# Interface changes in an antibody Fv designed against a copper chaperone

Target, a copper chaperone: MMETVLEVKGMTCGHCKSAVEVAAKEVAGVSEAAADIEQGIATITHDESVNIEDVKQSIEDQGYDVK

Starting Fv (heavy chain H: and light chain L:, each numbered sequentially): VH: QVQLVQSGAEVKKPGASVKVSCKGSGYTYTPDDAHWVRQAPGQRLEWIGEINPNDLEKKYNQKFKGRVTLTVDISASTAYMELSSLRSEDTAVYYCARTIGEEFMAIWGQGTLVTVSS VL: DVVMTQSPLSLPVTPGEPASISCRSSQSLLLKRGKNFLNWYLQKPGQSPQLLIYGASNRASGVPDRFSGSGSGTDFTLKISRVEAEDVGVYYCMQHLEFPHTFGQGTKVEIK

Backbone model:
Amino acid sequence: MMETVLEVKGMTCGHCKSAVEVAAKEVAGVSEAAADIEQGIATITHDESVNIEDVKQSIEDQGYDVK
Amino acid sequence: QVQLVQSGAEVKKPGASVKVSCKGSGYTYTPDDAHWVRQAPGQRLEWIGEINPNDLEKKYNQKFKGRVTLTVDISASTAYMELSSLRSEDTAVYYCARTIGEEFMAIWGQGTLVTVSS
Amino acid sequence: DVVMTQSPLSLPVTPGEPASISCRSSQSLLLKRGKNFLNWYLQKPGQSPQLLIYGASNRASGVPDRFSGSGSGTDFTLKISRVEAEDVGVYYCMQHLEFPHTFGQGTKVEIK
């Protein structure tokens, strides 16, 4: 299991944490996702098969920008 | 109906602290943030910070760094803002506000006048 | 900090006529998927602010349909199709994309 930290822009609403976490977990091979509004990051726990760009895209499809 | 009722007006001397309360009613759950905003006489609104009542995550306007503390009492449905080391320029009406779903800062308290006499 | 600039700062209006308020941000408030982090608030005389528009163009719950918002990126507009006496007060735009969240100077709308 690997841990990747993503910078996420636009998590400035009351439900943004859940939306980001759900979007990341929709990618096969992601086991956990934890968004931190104060730091503007999402910490993704995933297996080695995951293409992190797919996780970024899933989060961006919800209306956020991932660096 | 969601309502926010704030504590009453305060008069303080420079160097003192003030703690303003914001009691909510008409809601029983939410990940919705509690925000604090102030308005000095004749000036624009100024965001002070926010606290998420579910996980206690906080974000502060760096202008107030080290002087502001946001807390919540979930059982009392009350958010608090404490501002320390008061200066005359801190004289303002202080508002609490809540985000409801996608409606950012949708519900506002009535405001609390804090006067800091020099 | 993102600077929000409103014009006009004072807007005398005749009831029944349209009104328009401009808001510009020093940075884009638009993210890749089309979301704009721009709200409009009205502060009626002696009252706390109330939300009118969120996401640049969505009316908040209970807001009359004579209020509409438009624009994207850095340029935004609030329109009132037919001003009523109860619409007087100070209108603020606000961005919540960046910390700290920031407000415009306000536009005072009053009956002439």

All structures and binding changes described here were computational predictions, not experimental observations.

## 1. H:E102T

This variant placed threonine at H:Glu102, a CDR-H3 residue that only grazed target His15. Predicted binding was essentially unchanged, and the starting design remained the current lead. The threonine made no stable contact, suggesting that the glutamate had contributed little.

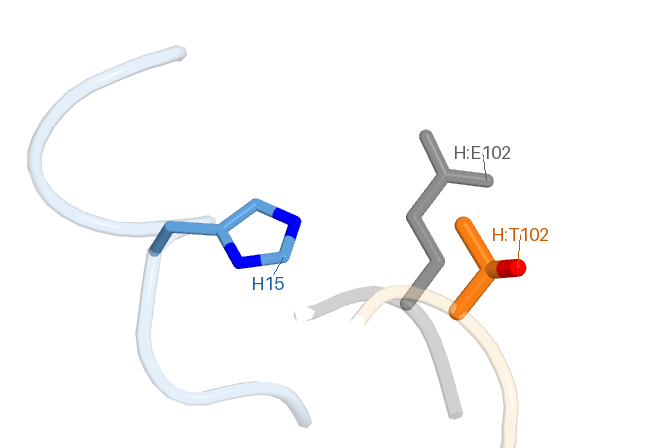
H:E102T with target His15; close-ups show the old side chain in gray, the new one in orange and target residues in blue. The close-ups each come from a single predicted structure, whose polar contacts are dashed; the text counts only contacts that most of the models share.

## 2. H:P31Y + H:N54Y + L:H96S

Tyrosines replaced H:Pro31 (CDR-H1) and H:Asn54 (CDR-H2), neither in steady contact with the target, and serine replaced L:His96 (CDR-L3), which hydrogen-bonded to target Thr12. The variant ranked lower and was dropped. Its binding orientation could not be modelled reliably, so neither a particular contact nor a single change could be blamed.

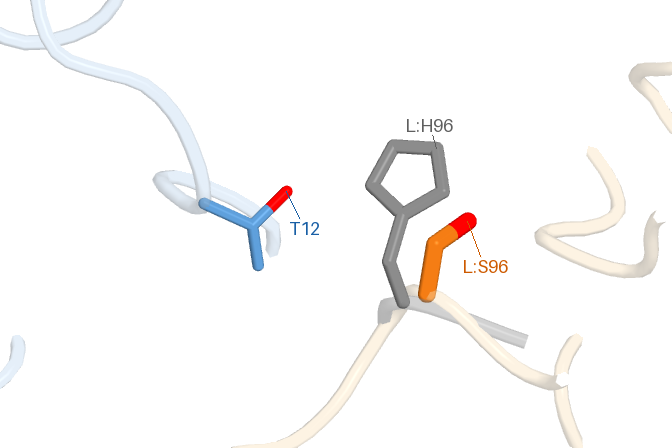
L:H96S with target Thr12.

## 3. H:P31T

H:Pro31, which had no regular partner on the target, was changed to threonine. The ranking hardly moved, and proline was retained. The threonine brushed target Gly14 and His15, apparently too lightly to matter.

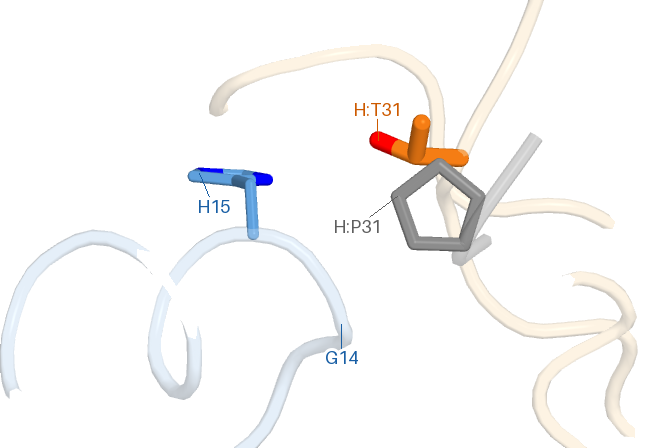
H:P31T with target Gly14 and His15.

## 4. H:G101F

Phenylalanine replaced H:Gly101, which lay in CDR-H3 in marginal contact with target Gly14 and His15. The change was expected neither to help nor to hurt and was not kept. The ring found no lasting contact, so it probably buried little additional target surface.

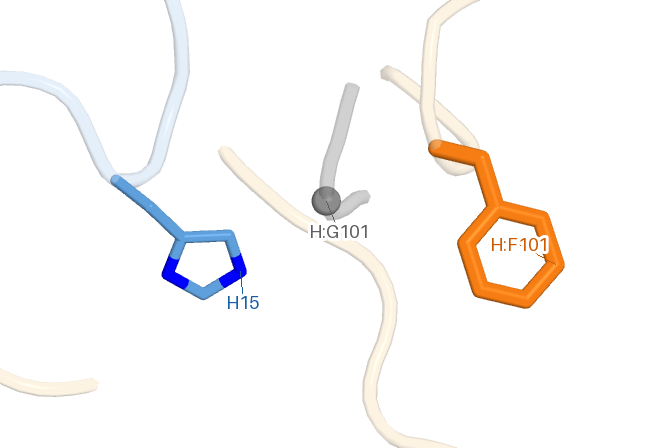
H:G101F with target His15.

## 5. L:F37T

In CDR-L1, L:Phe37 rested against target Gly10 and was changed to threonine. This variant was a far poorer predicted binder and was discarded. No dependable model of the complex emerged. Glycine leaves its backbone open to a flat ring, but without a bound structure the role of that packing in the decline remained uncertain.

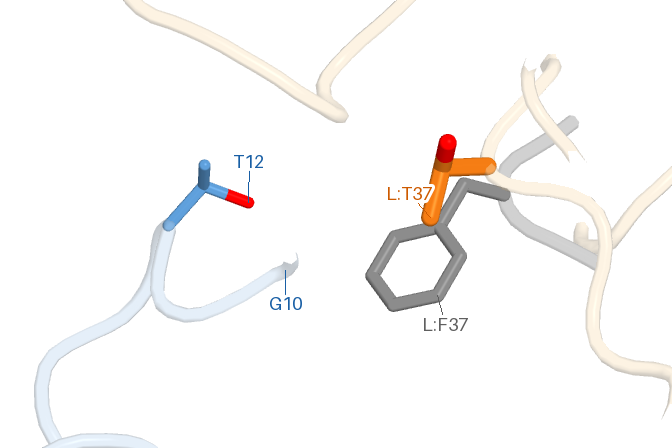
L:F37T with target Gly10 and Thr12.

## 6. H:L56G + H:E57Q + L:H96S

Two CDR-H2 changes accompanied serine in place of L:His96, the hydrogen-bonding partner of target Thr12. H:Leu56 had no stable contact. H:Glu57 formed a salt bridge with target Lys17 and a hydrogen bond to the target Ile37 backbone, but also pressed against the like-charged target Asp36.

The modelled interface improved, and this variant became the current lead. H:Gln57 lay against target Lys17 and hydrogen-bonded to the backbones of target Ala35 and Ile37. H:Gly56 made no steady contact, L:Ser96 bonded to target Thr12 only through its own backbone, and L:Lys35 gained packing against target Gly63. The neutral amide plausibly relieved charge repulsion while adding a hydrogen-bond donor, although no variant isolated its contribution.

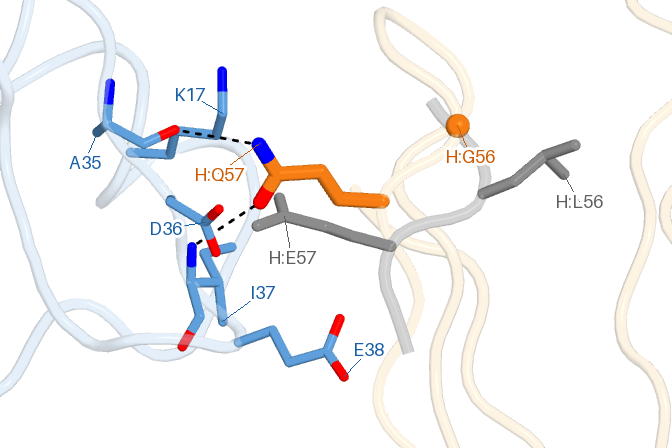
H:E57Q and H:L56G with target Lys17, Ala35, Asp36, Ile37 and Glu38.

## 7. L:F37S

Serine replaced L:Phe37, which still covered target Gly10. The variant ranked about level with the current lead and was not adopted.

The serine had no stable target contact, and the surrounding interface shifted. H:Gln57 gained packing with target Asp36, L:Leu31 exchanged target Tyr64 for Gly10, and L:Lys32 reached target Gly63. Salt bridges from L:Lys32 to target Glu60 and from L:Glu98 to target Lys9 were lost. Repacking may have compensated for the missing ring, but the contacts did not explain why serine was tolerated when threonine, tested in the starting design, was not.

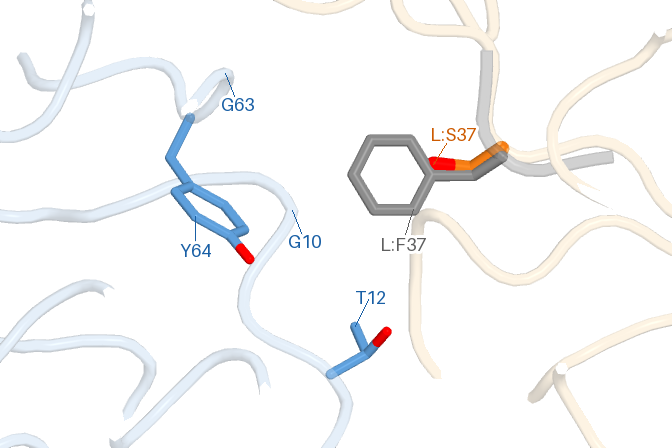
L:F37S with target Gly10, Thr12, Gly63 and Tyr64.

## 8. L:K35V

L:Lys35 of CDR-L1, which leaned on target Gly63, was changed to valine. The change was predicted to impair binding, so lysine stayed. The Fv could not be placed on the target with confidence. One possible reason was that short, branched valine lacked both the reach of lysine and a charge suited to this acidic stretch of the target.

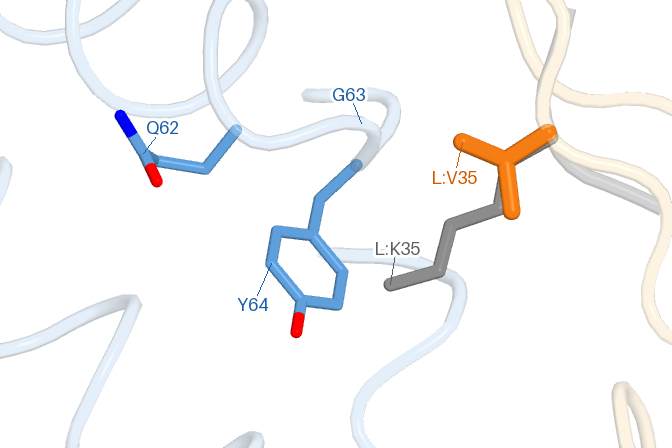
L:K35V with target Gln62, Gly63 and Tyr64.

## 9. L:F37L

Leucine took the place of L:Phe37 against target Gly10. The modelled interface deteriorated, and phenylalanine was retained. Leucine still touched target Gly10, and L:Arg33 gained a hydrogen bond to the target Glu60 backbone. However, L:Leu31 moved from target Tyr64 to Gly10, and L:Glu98 lost its salt bridge to target Lys9. The tolerated serine variant shared those losses, so they could not alone explain the result, and neither could side-chain size or hydrophobicity.

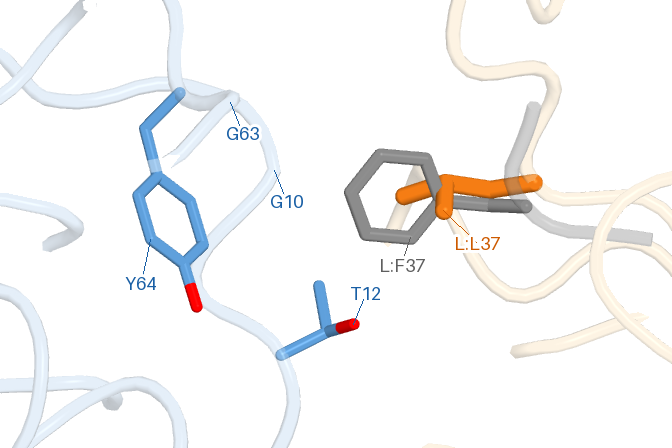
L:F37L with target Gly10, Thr12, Gly63 and Tyr64.

## 10. H:T99D

Aspartate replaced H:Thr99, a CDR-H3 residue without a steady target contact. The variant was a better predicted binder and became the current lead. H:Asp99 just reached target Cys13, while H:Gln57 gained packing against target Asp36. These modest differences left the gain largely unexplained, though an effect on loop shape or local electrostatics was possible.

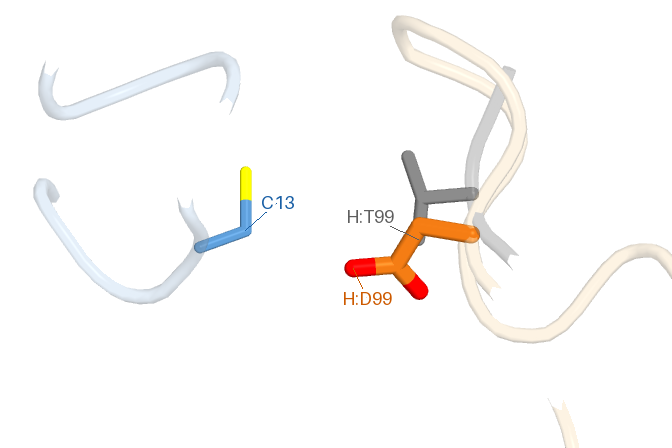
H:T99D with target Cys13.

## 11. H:F104M

H:Phe104 in CDR-H3, then packed against target Cys13, was changed to methionine. This variant ranked higher and was carried forward. Methionine only skimmed target Thr12 and Cys13. Elsewhere, a hydrogen bond from L:Lys35 to target Tyr64 and the salt bridge from L:Glu98 to target Lys9 disappeared. The contacts therefore did not account for the improvement; a flexible side chain may simply have fitted beside this target loop more easily than a rigid ring.

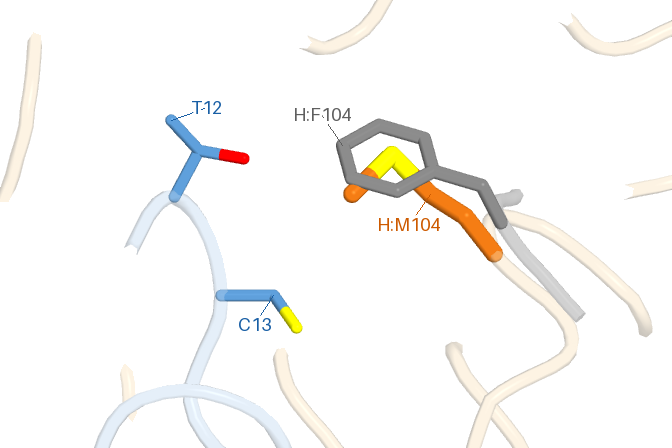
H:F104M with target Thr12 and Cys13.

## 12. H:E50Q

Glutamine replaced H:Glu50 of CDR-H2, which lightly touched target Thr12, Cys13 and Ile37. The change was predicted to improve binding and joined the current lead. H:Gln50 hydrogen-bonded to the target Thr12 backbone, and the salt bridge between L:Glu98 and target Lys9 returned. Unlike a carboxylate, an amide can donate a hydrogen bond to a backbone carbonyl, and it was probably also less costly to bury among these uncharged residues.

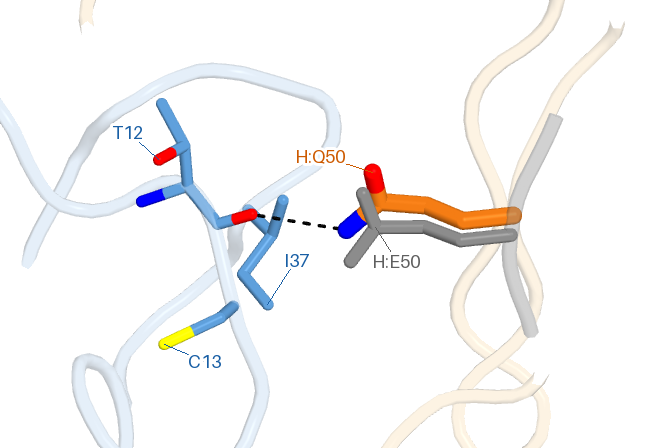
H:E50Q with target Thr12, Cys13 and Ile37.

## 13. H:D99Y + H:G101Y + L:R33L

Tyrosines replaced H:Asp99 and H:Gly101, which grazed target Cys13 and His15, respectively. Leucine replaced L:Arg33 of CDR-L1, which lay along target Glu60 and Asp61 and formed a salt bridge with the latter.

The modelled interface deteriorated sharply, and the variant was rejected. H:Tyr99 packed against target Cys13 and His15, H:Tyr101 scarcely reached target His15, and L:Leu33 contacted target Asp61 and Gly63 without a salt bridge. H:Glu102 lost its packing with target His15, and L:Glu98 its pairing with target Lys9. Loss of charge complementarity and crowding in CDR-H3 were both plausible causes, but could not be separated.

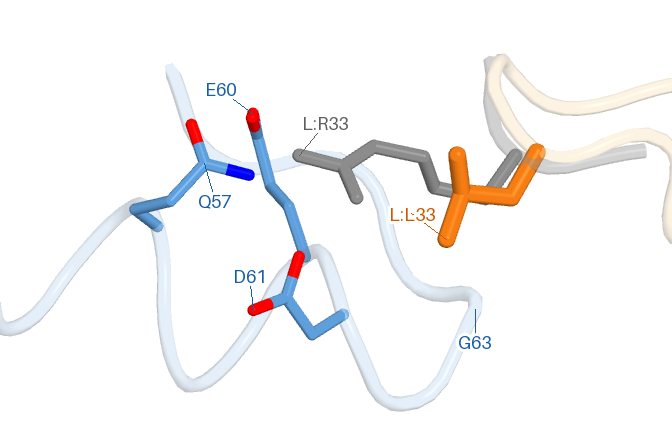
L:R33L with target Gln57, Glu60, Asp61 and Gly63.

## 14. L:R33K

L:Arg33, the partner of target Glu60 and Asp61, was changed to lysine. The result was a comparable predicted binder, and arginine stayed in the current lead. Lysine preserved the packing with target Glu60 and the salt bridge to target Asp61, suggesting that either long, positive side chain could serve.

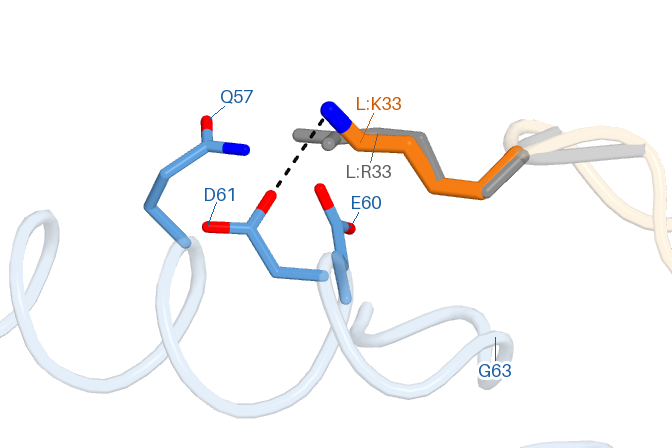
L:R33K with target Gln57, Glu60, Asp61 and Gly63.

## 15. L:H101T

Threonine replaced L:His101, a CDR-L3 residue resting against target Thr12. The change was expected to hurt binding and was not kept. The threonine made no steady contact, probably because it was too short to fill the space occupied by the imidazole ring.

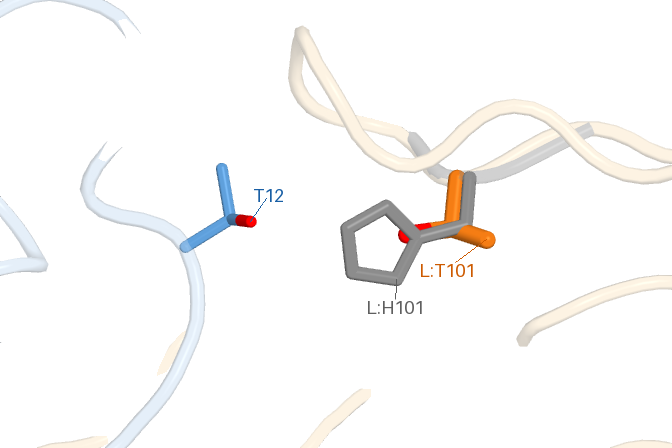
L:H101T with target Thr12.

## Final design

Variant 12 was the best overall and a far better predicted binder than the starting Fv, with a confidently modelled interface. It carried H:E50Q + H:L56G + H:E57Q + H:T99D + H:F104M + L:H96S.

Final sequence: VH: QVQLVQSGAEVKKPGASVKVSCKGSGYTYTPDDAHWVRQAPGQRLEWIGQINPNDGQKKYNQKFKGRVTLTVDISASTAYMELSSLRSEDTAVYYCARDIGEEMMAIWGQGTLVTVSS VL: DVVMTQSPLSLPVTPGEPASISCRSSQSLLLKRGKNFLNWYLQKPGQSPQLLIYGASNRASGVPDRFSGSGSGTDFTLKISRVEAEDVGVYYCMQSLEFPHTFGQGTKVEIK

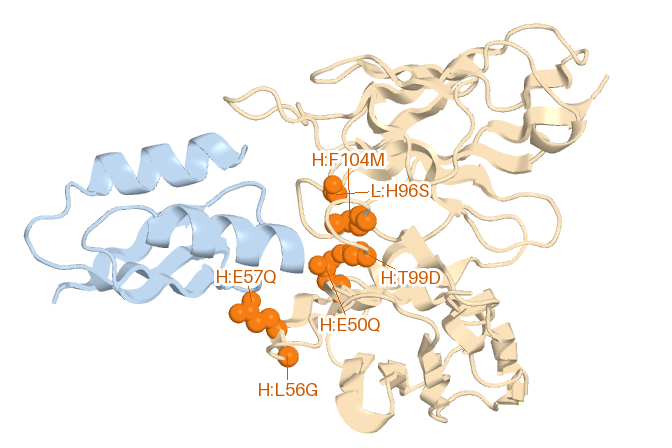
The final complex, with the target in pale blue, the Fv in pale orange and side chains that differ from the start as orange spheres.

## What the predictions favored

Around target Thr12 and Cys13, the predictions favored hydrogen bonds from a neutral amide at H:Gln50 and from the L:Ser96 backbone, together with ring packing by L:His101. L:Phe99 and H:Asp33 also contacted this loop but were never varied. Nearby, H:Met104 was preferred to phenylalanine and H:Asp99 to threonine, although both touched the target only lightly.

On either side, the modelled interface matched the target's charges. The long, basic L:Lys32, L:Arg33 and L:Lys35 faced the acidic stretch from target Glu60 to Asp65, while L:Glu98 and H:Asp55 paired with target Lys9 and Lys17, respectively. Between the oppositely charged target Lys17 and Asp36, neutral H:Gln57 was favored as part of a combined change. L:Phe37 remained the safest choice over target Gly10, although serine was tolerated.

The predictions argued against threonine or leucine in place of L:Phe37, and against short, branched replacements for L:Lys35 or L:His101. Added aromatic bulk in the heavy-chain loops brought no predicted benefit, and fared especially poorly when combined with loss of the positive charge at L:Arg33.